The target is a toxin of the RelE/ParE family from a Chloroflexota bacterium, the poison half of a type II toxin-antitoxin pair, and the sequence used here may be only one domain of it. The site combines one face of a helix (R4, L7, R8, F11, D12, S15, H16) with a strand running from Q52 to H60, and the chain's first residues and its tail around E68 lie close by. It is a mixed surface: greasy patches at F11, L7 and L58, positive charge at R4 and R8, negative charge at D12, E54 and E68. The binder is an 89-residue minibinder that sets its first helix against this surface and lines up its second strand beside the target's strand. All structures and effects described here are computed from a structural model; they are plausible, but nobody has measured them.

Target sequence: MAFRDDLRQAFDLISHRPSVGAAATNVALPDVRRVYLGRIRYFIYYRVKPDQVEILALWHGNRGQNPEL

Starting binder sequence: MKKKKKIFVETDDEEEAILLLLAIAARDLPREERKRIYKEIMREMERLKAKKSVRRAFREYVEAVEEAEEEGAEIEFIYIIARLKLKKR

The predicted pose of the binder on its target:
């Protein structure tokens, strides 16, 4: 399924290059980044910790408001 | 009326995290198609022998979505927040 493959590729990218996402200043939590998956039109919101990545939200790019993180 | 709910779960398995995110994305599909996807996700969690806490989080999410639909409430503020522990190397 193409959607699952896109998510898997995004996880690999974030894991190898956690700073690739843009800083998400549109949410209340500090140190949140987001990356846009243009093919499926979703943002992944995440935070980087020393030994893990917290996947906080999957948010459709067409929504008019930000996720309440 | 809005239904706000955050379901927190930890996993160290990327495939478990992907299935949880797929459940969230399916909320954008028509009801009949979404229910079909939820059944597929449940079967995949069984095949992967997904952790009990992950399967519970998925069931909680599905129940929250279905309850919101029965009440005519919006479902877009029901989240699963997954912590994915990275493996070394």

The first candidate carries K4R + I81R, one mutation in the N-terminal loop and one on strand 2. The binder with this pair is predicted to be a stronger hit than the starting design, so it becomes the reference. K4 forms a salt bridge with the target's E68, and R4 in the binder has no steady partner in the new model. I81 rests on the target's L56, whereas R81 lies along E54. A positive side chain beside an acidic one is probably favorable, but the pair was tried together, so neither mutation can claim the gain.

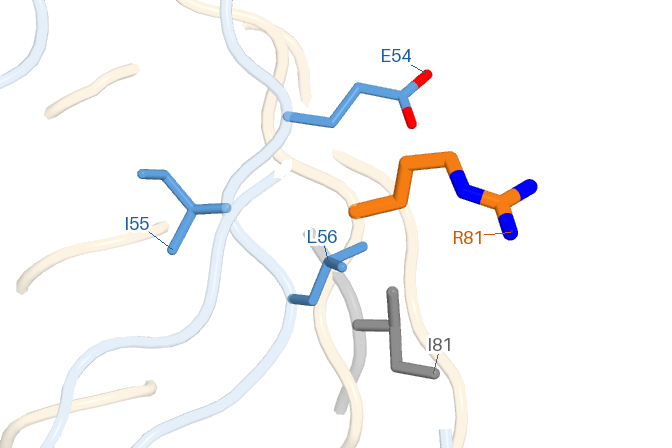
Close-up of I81R with the target's E54, I55 and L56; the old side chain is gray, the new one orange and the target's residues blue. These views use one predicted model apiece and draw its polar contacts as dashes; some don't hold up in repeat predictions, and the text doesn't count them.

Next comes L21Q, in the middle of helix 1. After L21Q, the binder is predicted to bind more loosely, and the reference stays. L21 sits against the target's L7, F11 and L58, a thoroughly greasy pocket. The model cannot place Q21 reliably, so its new contacts are unknown. A plausible reason is that a long polar side chain is a poor replacement for leucine among these residues.

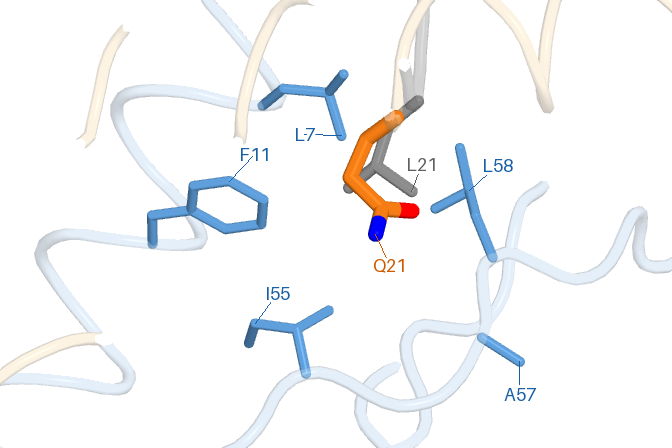
Close-up of L21Q with the target's L7, F11, I55, A57 and L58.

I80V trims a strand 2 side chain by one carbon. Model output for I80V: essentially unaltered binding to the target, and the reference is kept. In the reference, I80 pairs with the target's L56 through a backbone-to-backbone H-bond. That bond is missing from the new model, where V80 only grazes I55, L56 and A57. The two side chains are so alike in size and greasiness that a small effect is unsurprising.

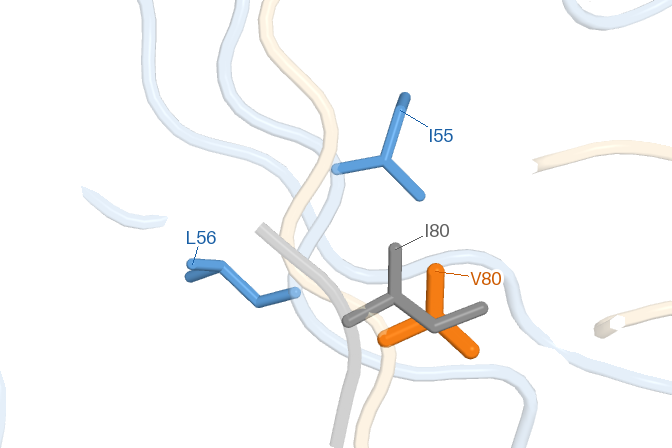
Close-up of I80V with the target's I55 and L56.

The next candidate combines E15D + L22Q + A25I on helix 1 with L86H in the loop after strand 2. The binder with these four is predicted to be a comparable hit to the reference, which therefore stands. D15 keeps the salt bridges that E15 makes with the target's R4 and R8. Q22 touches only R4, where L22 also reaches M1, F3 and L7. I25 adds L7 and L58 to the contacts A25 has with F3 and Y42. H86 sits on H16, giving up P18, D51, Q52 and V53. Gains and losses may be offsetting each other, though this candidate cannot say which mutation does what.

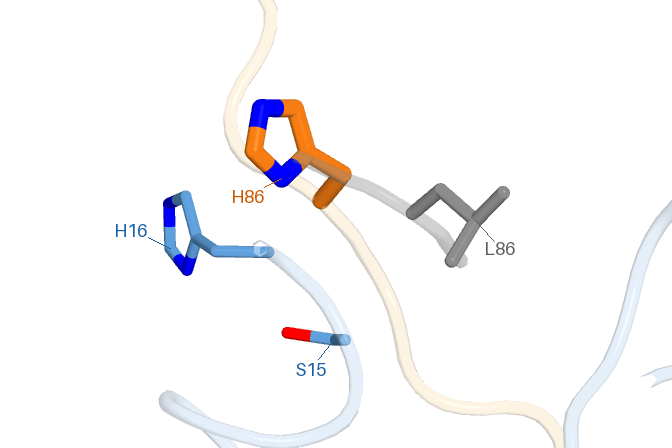
Close-up of L86H with the target's S15 and H16, the old binder laid onto the new pose.

A82K swaps a small strand 2 residue for a long, charged one. After A82K, the binder is predicted to bind more loosely, and the reference holds. A82 touches the target's I55 and shares a backbone-to-backbone H-bond with it, and K82 is modelled doing both as well. The listed contacts therefore don't explain the drop. The added bulk and charge beside a greasy isoleucine may be the cost.

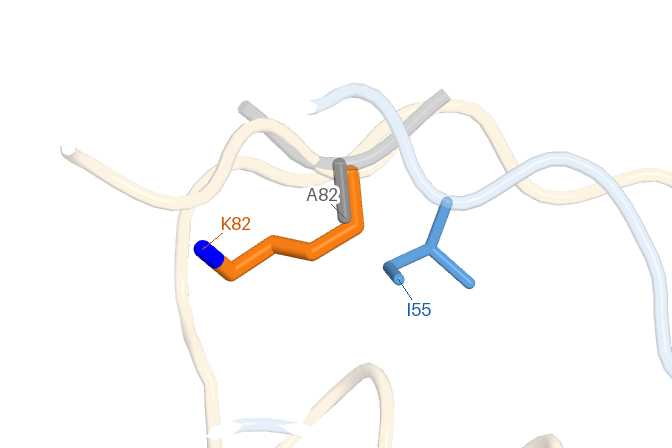
Close-up of A82K with the target's I55.

R27N lies on helix 1, at the edge of the interface. Model output for R27N: unaltered binding to the target, within the doubt of the prediction, and the reference stays. R27 holds its positive charge near that of the target's R63, while N27 has no steady contact at all. Removing the like charge might have been expected to help, but the effect at this margin is evidently too small to show.

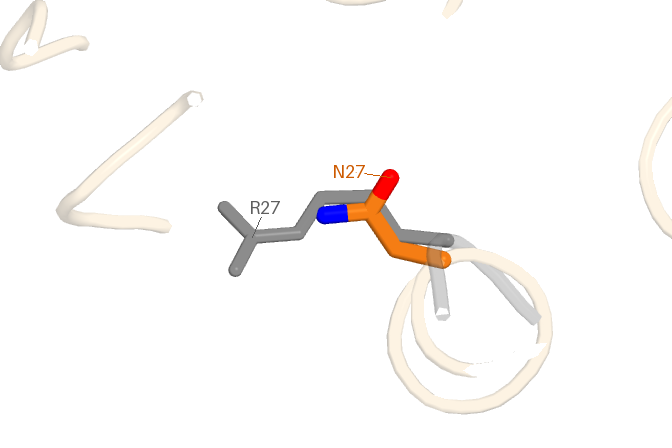
Close-up of R27N, the old binder laid onto the new pose; no target residue is close enough to be drawn.

I41V + L86Y pairs a trim on helix 2 with a larger, aromatic side chain in the loop after strand 2. The binder with both is predicted to be a comparable hit to the reference, which is retained. I41 just reaches the target's M1, and V41 touches nothing steadily. L86 lies against P18, D51, Q52 and V53. Y86 keeps all four, adds K49 and P50, and its side chain H-bonds to the backbone of K49 and Q52. Those extra contacts bring no predicted gain, and the contacts alone don't say why.

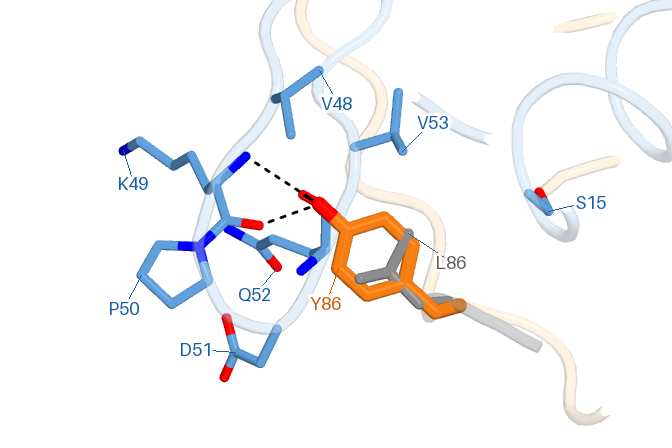
Close-up of L86Y with the target's S15, V48, K49, P50, D51, Q52 and V53.

L86A cuts the same loop residue down to a methyl group. After L86A, the binder is predicted to bind more loosely, and the reference remains. Where L86 covers P18, D51, Q52 and V53, A86 merely brushes S15 and P18. The neighboring L84 also loses its contact with I55. The likeliest reason is simply size: alanine is too small to cover this patch.

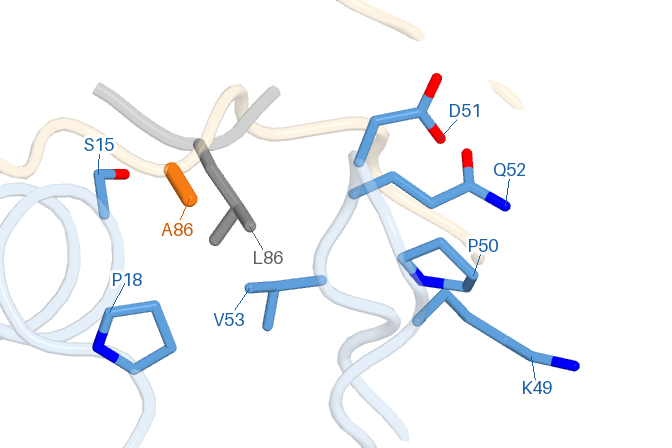
Close-up of L86A with the target's S15, P18, K49, P50, D51, Q52 and V53.

K6N + E44Y + R83E + R89N changes four charged positions at once. Model output for this set: severely impaired binding to the target, so none of it is carried forward. In the reference, K6 has a salt bridge with the target's E68, E44 one with R4 and R83 one with E54, while R89 only skims H16. None of the four replacements can be placed with confidence. Losing several charge pairs, and setting E83 near the like-charged E54, probably hurts, but the blame can't be divided among the four.

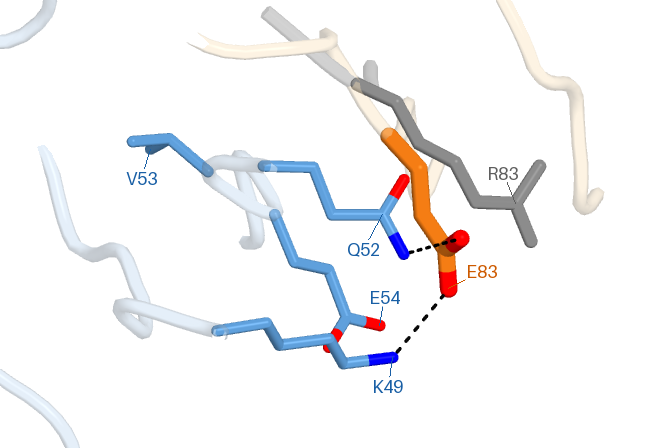
Close-up of R83E with the target's K49, Q52, V53 and E54.

E15W + E40V + L86Y + R89Y brings in three aromatic residues and a valine. The binder with these mutations is predicted to be a much weaker hit than the reference, which stays in place. E15 forms salt bridges with the target's R4 and R8, E40 leans on M1, L86 covers the patch from P18 to V53, and R89 grazes H16. The new side chains have no dependable placement. L86Y was harmless alongside I41V, so the trouble may lie elsewhere; tryptophan cannot replace the charge of E15, which makes that mutation a suspect but not a proven cause.

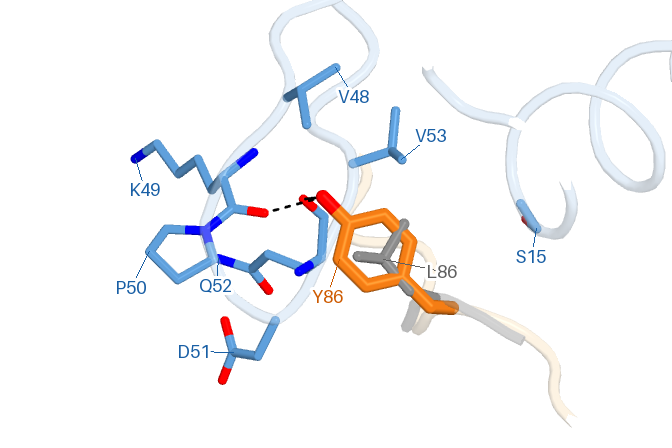
Close-up of L86Y with the target's S15, V48, K49, P50, D51, Q52 and V53.

R27F returns to the edge of helix 1, this time with an aromatic side chain. After R27F, the binder is predicted to bind about as before, and the reference is unchanged. R27 is near the target's R63 without a favorable contact, and F27 finds no steady contact either. As with asparagine here, the position probably sits too far out for its side chain to matter much.

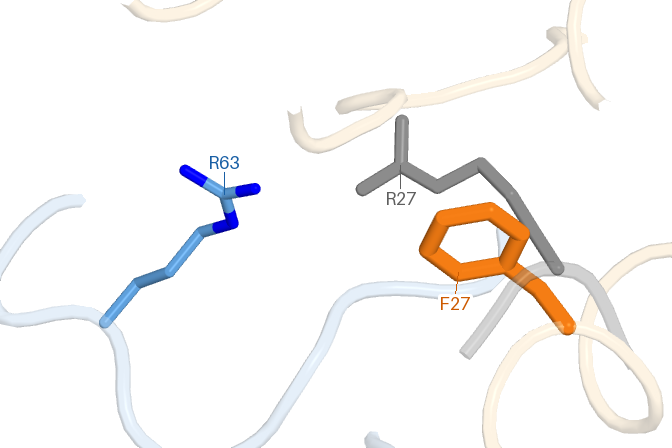
Close-up of R27F with the target's R63.

R81N changes one of the two residues introduced by the first candidate. Model output for R81N: impaired binding to the target, so R81 is kept. R81 lies along the target's E54, while N81 only skims E54 and I55. Farther along, K87 loses its contacts with S15, although E76 gains an H-bond to Q65. Asparagine is shorter and uncharged, so it probably gives up the attraction to E54. The result also suggests that R81 contributes to the reference's standing.

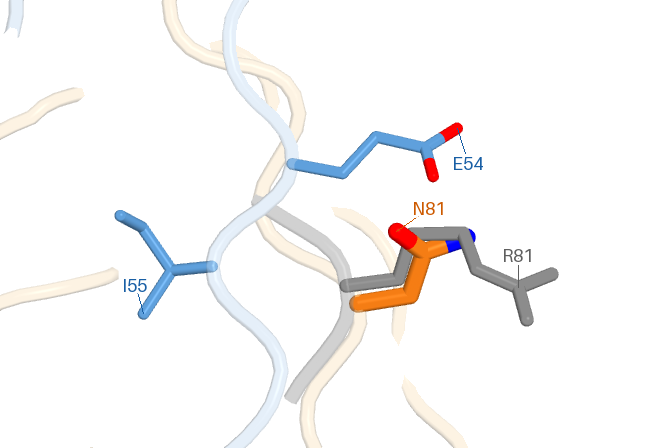
Close-up of R81N with the target's E54 and I55.

L86H now appears by itself. The binder with L86H is predicted to be a weaker hit than the reference, which stands. H86 still touches the target's P18, D51 and Q52 but loses V53, which L86 covers. Histidine is more polar than leucine, and that may suit the greasy part of this patch less well.

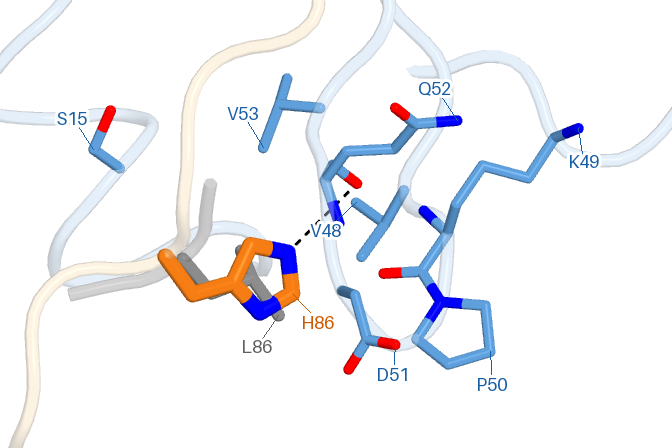
Close-up of L86H with the target's S15, V48, K49, P50, D51, Q52 and V53.

I18R + E40K + F77M + A82S touches both helices, a loop and strand 2. After these four mutations, the binder is predicted to bind far more loosely, and the reference is kept. I18 lies against the target's R8 and F11, E40 against M1, and F77 against W59 and R63, while A82 pairs with I55. The model gives no trustworthy position for any of the replacements. R18 would bring positive charge toward R4 and R8, a likely source of repulsion, but the other three mutations may share the blame.

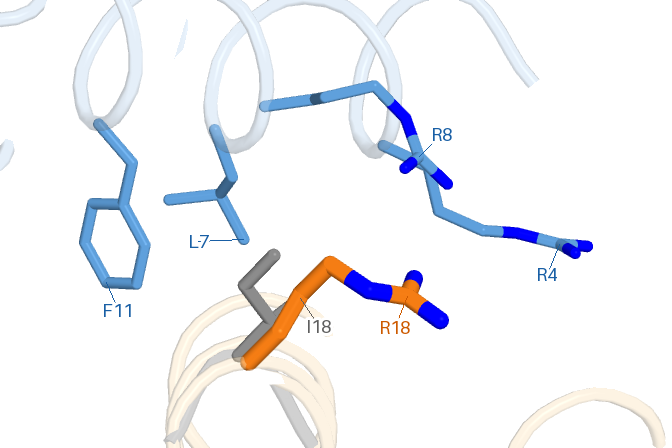
Close-up of I18R with the target's R4, L7, R8 and F11.

A25I enlarges a small residue on helix 1, this time without companions. Model output for A25I: improved binding to the target, and it joins the reference. A25 touches the target's F3 and Y42. I25 keeps both and extends to L7 and L58, and the binder's I41 now meets M1. The larger greasy side chain probably fills space that alanine leaves open.

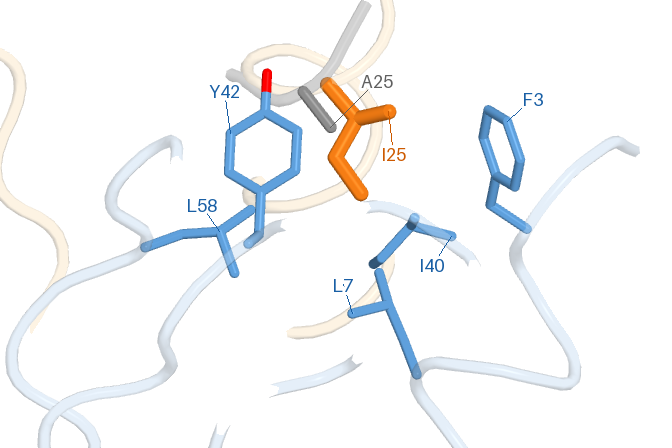
Close-up of A25I with the target's F3, L7, I40, Y42 and L58.

L21S goes back to the middle of helix 1 with a small polar residue. The binder with L21S is predicted to be a stronger hit than the reference, and the mutation is carried forward. S21 keeps contact with the target's L7 and L58 but gives up F11, and I25 gains I40. Fewer contacts at position 21 don't obviously account for a gain. Since Q21 was predicted to hurt, polarity can't be the benefit by itself; small size may be what serine offers, although glutamine was tried before I25 was in place.

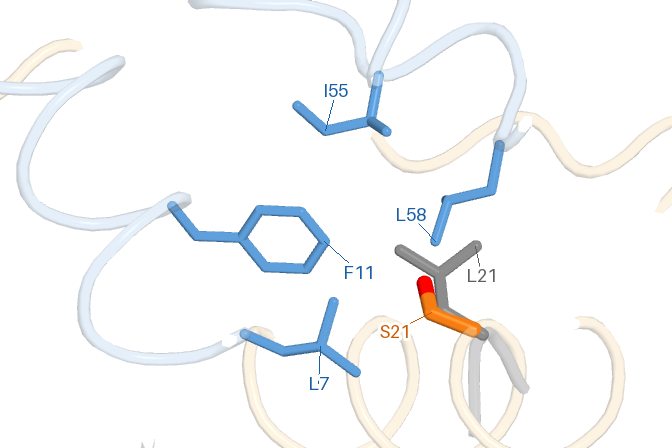
Close-up of L21S with the target's L7, F11, I55 and L58.

E14Q + K39R + A57G + K85P spans helix 1, helix 2, helix 3 and the end of strand 2. After this set, the binder is predicted to bind tighter, and all four mutations enter the reference. E14 touches the target's F11 but holds its negative charge close to that of D12. Q14 keeps F11 and forms an H-bond to D12. Positions 39 and 57 have no steady contact before or after, and P85 grazes S15, D51 and Q52 just as K85 does. Relief of the repulsion at D12 is the most visible reason, yet the other three may contribute.

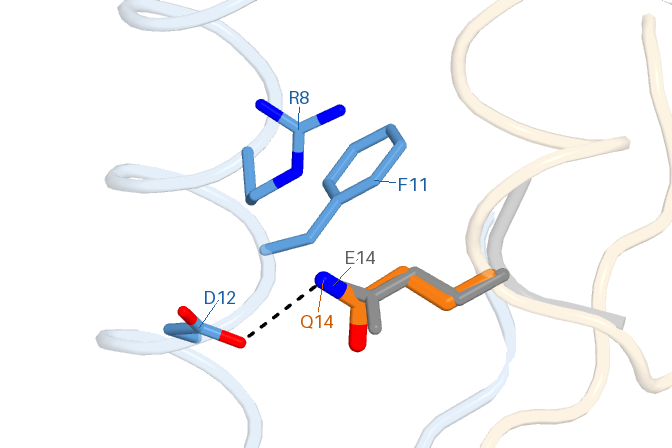
Close-up of E14Q with the target's R8, F11 and D12.

Q14M + E76Q + Y79R + R83L again changes four positions. Model output for this set: impaired binding to the target, so the reference stays as it was. M14 keeps F11 but loses the H-bond to D12. Q76 no longer has its negative charge near E68. Y79 spans A57, W59 and L69 and its side chain H-bonds to the backbone of E68; R79 retains only L69. L83 touches Q52 and E54 without R83's salt bridge to E54, though R81 picks one up. The lost aromatic and polar contacts probably outweigh what is gained, but the shares can't be separated.

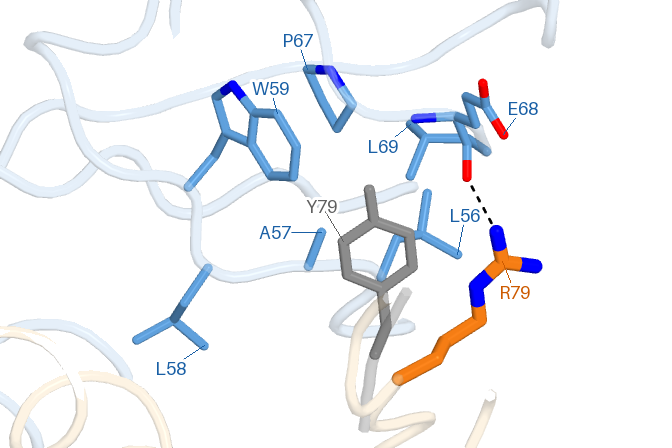
Close-up of Y79R with the target's L56, A57, L58, W59, P67, E68 and L69.

The best design overall is therefore the reference that carries K4R, E14Q, L21S, A25I, K39R, A57G, I81R and K85P, and it is predicted to be a far stronger hit than the starting binder.

Final binder sequence: MKKRKKIFVETDDQEEAILLSLAIIARDLPREERKRIYREIMREMERLKAKKSVRRGFREYVEAVEEAEEEGAEIEFIYIRARLPLKKR

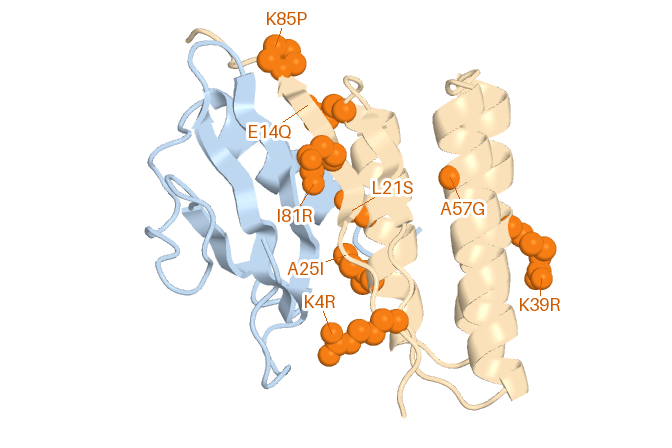
The whole final complex, target pale blue and binder pale orange, with the side chains that differ from the start as orange spheres.

What the predictions favor is a binder whose first helix is mostly greasy where it meets L7, F11 and L58, and charged or polar chiefly where the target offers a partner. Position 25 wants a branched, greasy side chain such as isoleucine. Position 21 accepts a small serine but not glutamine. Position 18 is best left greasy, since arginine there appears only in a group that fares far worse. Position 15 should probably stay acidic to meet R4 and R8: aspartate sits in a neutral group, tryptophan in a much weaker one. At position 14, glutamine looks better suited to D12 than glutamate or methionine, though each comparison is clouded by other mutations.

Along strand 2, position 81 favors arginine; the loss with asparagine is the clearest evidence, and the nearby charge of E54 is the likely reason, even though R81 rests on L56 in the final model. Position 82 should stay small, because lysine is predicted to hurt there, and serine remains unresolved. Arginine at 83 and tyrosine at 79 look worth keeping, for the salt bridge to E54 and the broad contact around W59, but their replacements were only tried in groups. Position 86 needs enough greasy bulk to cover P18 and V53: leucine serves well, alanine and histidine fall short when tried alone, and tyrosine shows no advantage. Position 27 tolerates asparagine and phenylalanine alike, so it is a poor place to look for gains. With the doubt that comes from grouped mutations, the predictions also advise against putting negative charge beside D12 or E54, or positive charge beside R4 and R8.